A minibinder for bacterial ribosomal protein S23

A phenylalanine set in a loop is the most distinctive residue of this site on bacterial ribosomal protein S23. The helices beside it supply a tyrosine, several aliphatic side chains and positively charged arginines and lysines. The binder is a helical minibinder of 89 residues. All structures and binding outcomes here are computed predictions, not measurements.

Target sequence: MVRKKIKTFEDLEIWQLGHKLSLIIYKITGKYPRNELFGLISQLRRAAISIPANIVEGYYRNTTKELIQFLYHARGSCGEVIYFLILSRDLNYISEKDYGELRNEYNILIRKITAMINSLKNK

Starting binder: GSKAKKFLKEMKVLAKKLRKAMEEAKKTKEFEEVEAAAEEAVDKYKEAKRAGADKVFPEYFKKFEDLQLAAFDLINELVEAKMEEEEAQ

In the starting design, that phenylalanine, the target's F38, lies among binder residues V42, Y45 and K46 of helix 2 and E65 and Q68 of helix 3. Elsewhere on binder helix 2, F31 meets the target's L23, E35 its Y26, and E39 and D43 its R46. Binder helix 3 runs from the target's R34 and L37 past R45 to K27 and L23. This binder is the first working design.

The prediction for E35F is that binding is down. The glutamate, on binder helix 2, lies against the target's Y26 and hydrogen-bonds to it, whereas the phenylalanine design cannot be placed reliably on the target. A phenyl ring cannot make that bond, which may explain the loss. E35 stays.

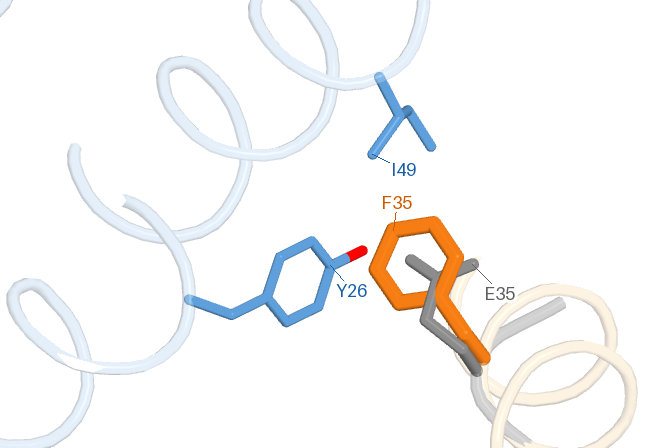
E35F near the target's Y26 and I49, with the old side chain gray, the new one orange and target residues blue. Throughout, dashed lines are the polar contacts of just the one model drawn; a bond that most other predictions lack is treated as absent in the text.

When V42F is introduced, the modelled complex is far weaker. The valine on helix 2 rests against the target's F38, and with phenylalanine there is no dependable binding arrangement. Pairing two aromatic rings can be favorable, but this spot probably lacks the room.

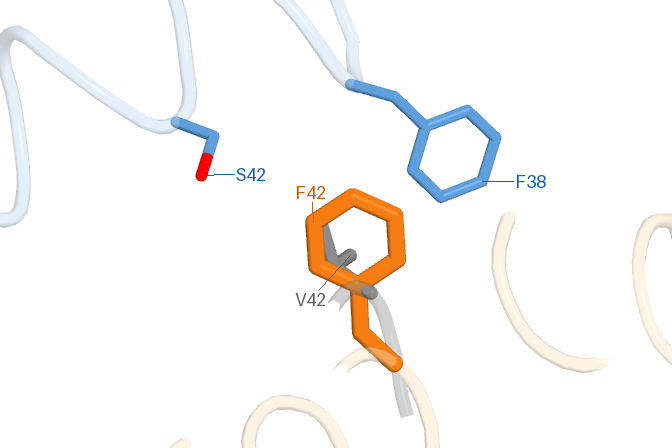
V42F beside the target's F38 and S42.

Introducing V42A/D43S into the binder sharply lowers its predicted affinity. These helix 2 neighbors contact the target's F38 and form a salt bridge with its R46, respectively, and the new design's position on the target is uncertain. Alanine offers less nonpolar surface and serine has no charge, so either substitution could be responsible.

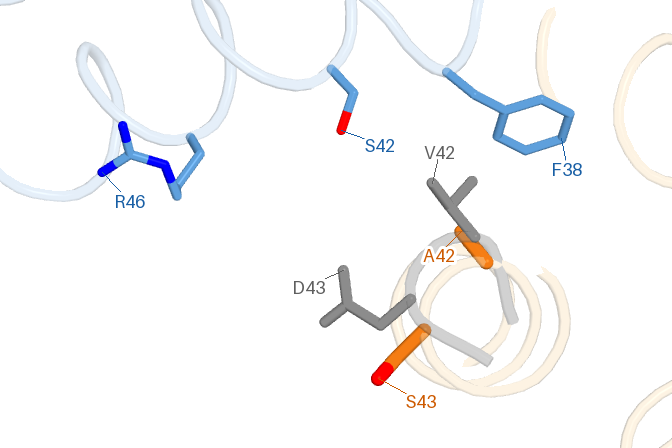
V42A/D43S with the target's F38, S42 and R46.

With E65M/F72V, the binder is expected to hold the target much less firmly. On helix 3, E65 leans on the target's F38, while F72 sits among its G30, L37, I41 and R45. No trustworthy complex emerges for the pair. Valine may underfill the space over the glycine, but its effect cannot be separated from the methionine's.

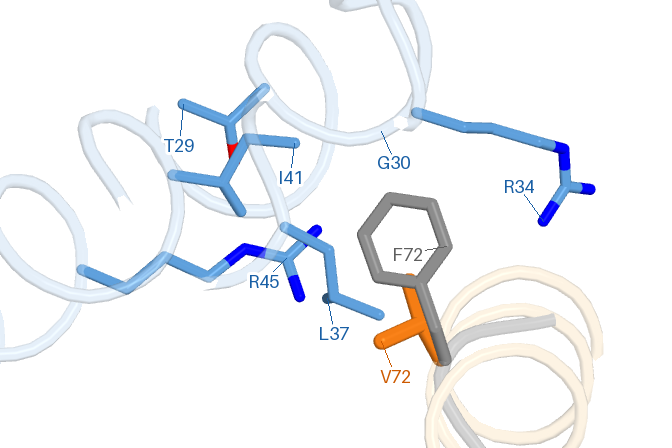
F72V, laid onto the earlier design's pose, among the target's G30, L37, I41 and R45.

With K46N in place, the binder is predicted to outbind the working design by a wide margin. The lysine on helix 2 touches the target's F38 and hydrogen-bonds to its backbone. Asparagine keeps only the hydrogen bond, while binder Q68 gains contact with the target's L37. A shorter, neutral side chain may make that bond with less loss of flexibility, and it removes a positive charge facing a basic surface. K46N is carried forward.

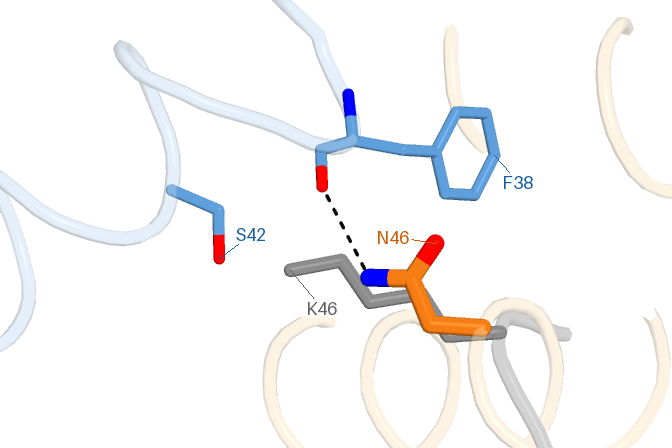
K46N beside the target's F38 and S42.

For E80W, the computed call is that binding is sharply down. The glutamate on helix 3 lies along the target's K27, and the tryptophan design finds no convincing fit. A bulky neutral ring is plausibly a poorer neighbor for lysine than an acid is.

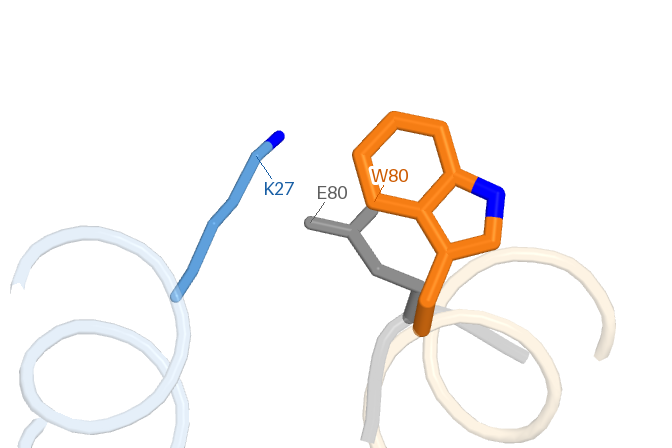
E80W, laid onto the earlier design's pose, next to the target's K27.

When E35F is introduced again, now alongside N46, the predicted complex is much weaker. The substitution once more removes the hydrogen-bonding partner of the target's Y26 and leaves the binding geometry unresolved. The gain at binder position 46 does not seem to make that partner dispensable.

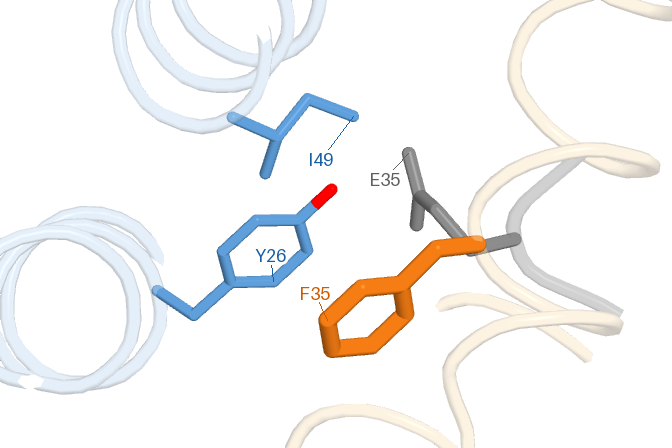
E35F with the target's Y26 and I49.

Introducing E65L greatly lowers the binder's expected affinity. The glutamate on helix 3 contacts the target's F38, and the leucine design has no reliable placement. Leucine would ordinarily suit an aromatic neighbor, so that contact does not explain the result.

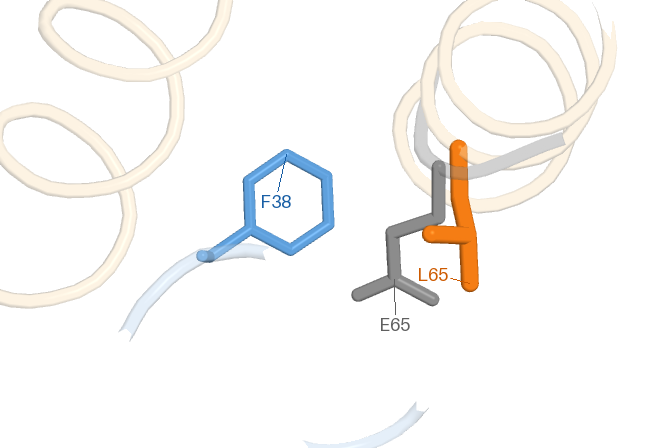
E65L beside the target's F38.

With E39M, the modelled binder holds the target more firmly. The glutamate on helix 2 rests on the target's R46 and forms a salt bridge with it. Methionine gives up the charge pairing but lies against both R45 and R46, while binder E80 loses touch with the target's K27. Arginine has a nonpolar stem below its charged tip, and covering those stems may be worth more here than the salt bridge. E39M joins K46N in the working design.

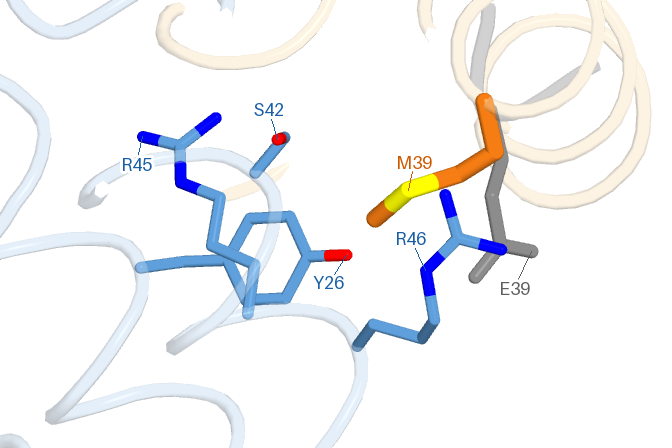
E39M among the target's Y26, S42, R45 and R46.

With D43L in place, the binder is predicted to fall far short of the working design. The aspartate on helix 2 forms a salt bridge with the target's R46, whereas leucine finds no lasting partner. Binder V42 and Q68 also lose the target's S42 and L37, although binder F31 and E80 pick up its L23 and K27. With position 39 now neutral, R46 may depend on D43 to balance its charge.

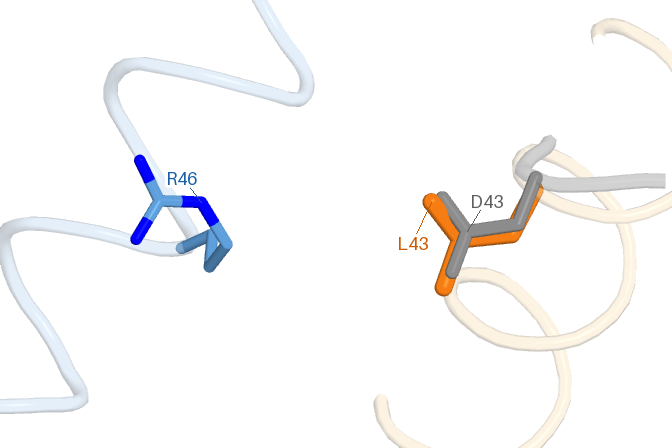
D43L next to the target's R46.

The prediction for F31Y/E35D is that binding is up. On helix 2, F31 by now only grazes the target's L23, and tyrosine settles against it. Aspartate keeps both the hydrogen bond and the close contact with the target's Y26. Binder M39 also reaches the target's I49, and binder E80 forms a salt bridge with its K27. The shorter acid may let the helix seat better, but neither substitution is tested alone, so the credit belongs to the pair. Both are carried forward.

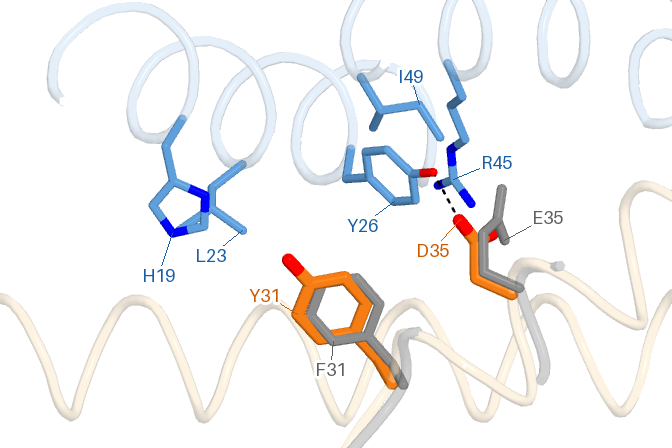
F31Y/E35D with the target's H19, L23, Y26, R45 and I49.

When V42M/N76E is introduced, the computed complex is far weaker. In the working design, V42 fits against the target's F38 and S42, and N76 on helix 3 hydrogen-bonds to its R45. The new design yields no dependable structure. Crowding by methionine would agree with the V42F result, though the longer glutamate could also fit badly despite a charge that suits arginine.

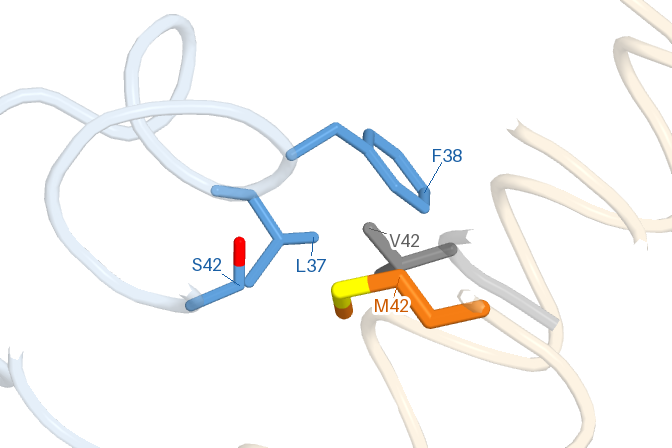
V42M near the target's L37, F38 and S42.

Introducing Y31V/E86F lowers the binder's predicted affinity. Valine fails to maintain the tyrosine's contact with the target's L23. Near the end of helix 3, E86 only skims the target's H19 and L23, and phenylalanine instead meets its K20. Binder E80 loses its salt bridge, and binder M83 slips off the target's I24 and K27. The new contact apparently does not repay these losses, to which either substitution may contribute.

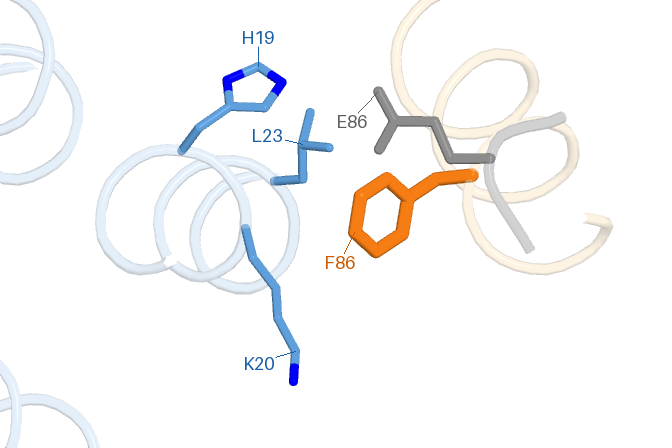
E86F near the target's H19, K20 and L23.

With F72D, the binder is expected to grip the target far less firmly. The phenylalanine on helix 3 covers the target's G30, L37, I41 and R45. Aspartate still touches L37 and forms salt bridges with R34 and R45, but no longer reaches G30 or I41. Charge pairs probably cannot replace the nonpolar surface that the ring buries.

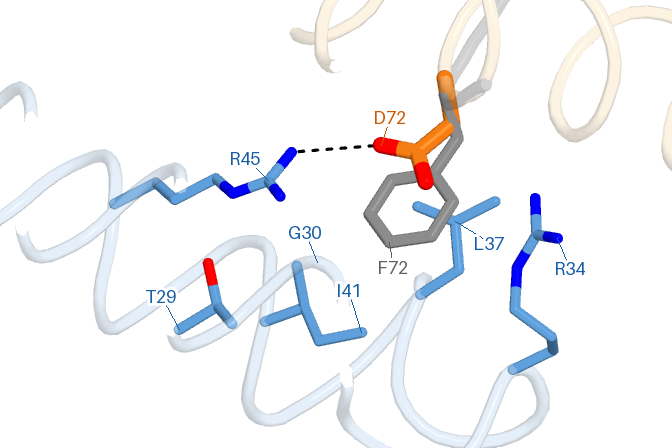
F72D among the target's G30, R34, L37, I41 and R45.

With M83Q in place, the modelled binder greatly underperforms the working design. The methionine on helix 3 spans the target's L23, I24 and K27, and glutamine retains L23 and K27 but misses I24. Binder Q68 also loses the target's L37, and binder E80 its salt bridge to K27. The side chains are similar in length, which suggests that the polar amide is what suits this patch poorly.

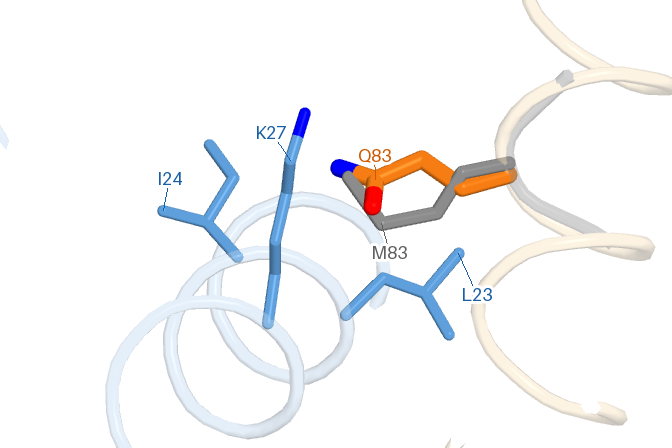
M83Q with the target's L23, I24 and K27.

For E65L on the current working design, the computed call is again that binding is sharply down. Glutamate still rests on the target's F38, and leucine again leaves the complex poorly defined. The repeat suggests that the acid's charge or polarity matters in a way the contacts do not reveal.

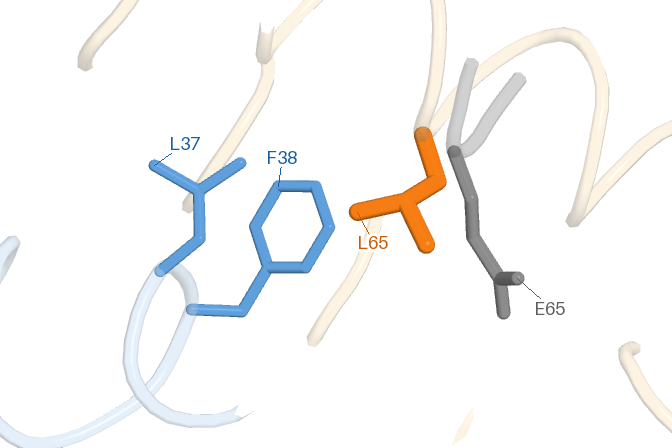
E65L near the target's L37 and F38.

When V42W/D43W is introduced, the predicted complex is much weaker. Adjacent tryptophans replace the valine that meets the target's F38 and S42 and the aspartate that pairs with its R46, and no credible arrangement results. Excess bulk and lost charge are both plausible causes, in line with V42F and D43L.

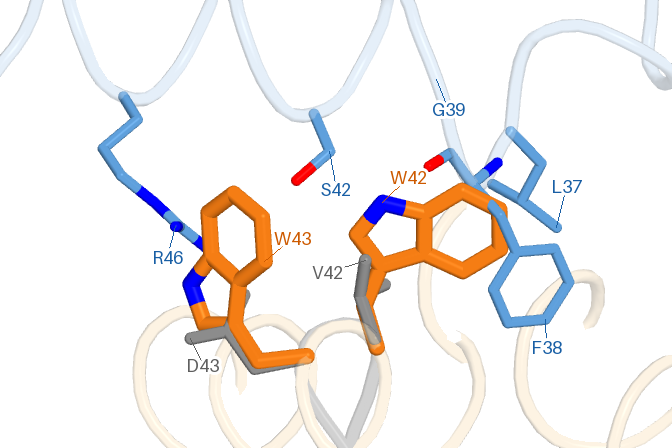
V42W/D43W, laid onto the earlier design's pose, with the target's F38, S42 and R46.

Introducing D73Q/M83W steeply lowers the binder's expected affinity. On helix 3, D73 pairs with the target's R34 in the starting design but has no consistent partner by now, while M83 covers the target's L23, I24 and K27. The new design cannot be positioned with confidence. An oversized tryptophan is one reasonable explanation, but the lost negative charge may also count.

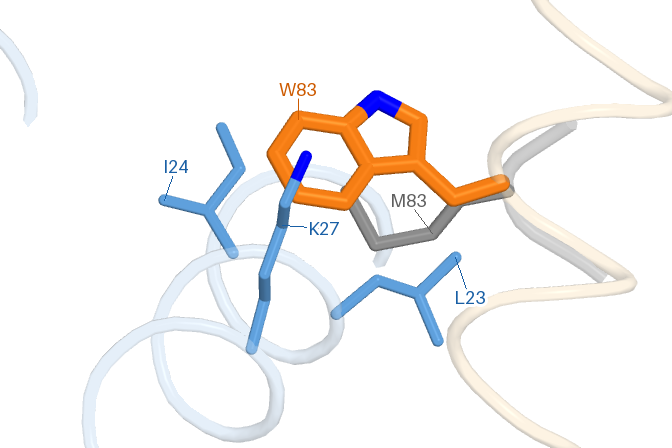
M83W, laid onto the earlier design's pose, with the target's L23, I24 and K27.

The best design overall carries F31Y/E35D/E39M/K46N. It is predicted to bind far better than the starting design, and its interface is modelled with confidence.

Best design: GSKAKKFLKEMKVLAKKLRKAMEEAKKTKEYEEVDAAAMEAVDKYNEAKRAGADKVFPEYFKKFEDLQLAAFDLINELVEAKMEEEEAQ

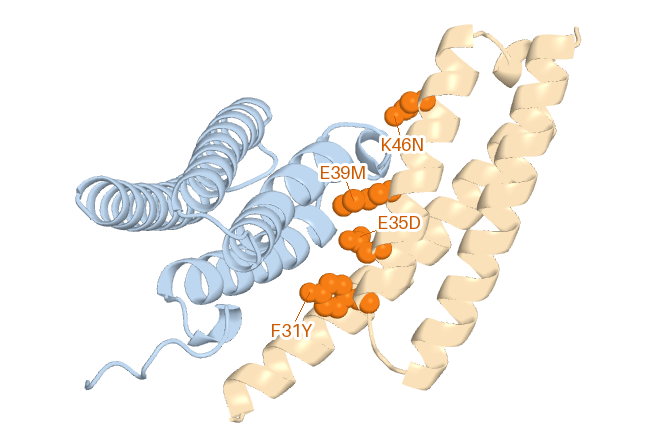
The whole final complex, with the target pale blue, the binder pale orange and side chains that differ from the start as orange spheres.

The predictions favor a binder that surrounds the target's F38 without crowding it. That means a compact valine at binder position 42, an asparagine at 46 to hydrogen-bond to the loop backbone, and glutamate rather than leucine at 65. Binder Y45 and Q68 complete this enclosure but are never varied.

Along the target's helices, they favor nonpolar coverage: binder F72 over the target's G30, L37 and I41, binder M83 on its L23 and I24, and binder M39 against its R45, R46 and I49. Acids are favored where they have a specific partner, with binder D35 at the target's Y26, D43 at its R46 and E80 at its K27. Support for binder Y31 on the target's L23, and for binder N76 at its R45, comes only from paired substitutions.

The changes to avoid are aromatic bulk at binder positions 35, 42 and 80, leucine in place of the acids at 43 and 65, and polar replacements at 72 and 83. Although the site is rich in arginine, a salt bridge is not always the preferred contact: at binder positions 39 and 72, the predictions favor a nonpolar side chain over an acid.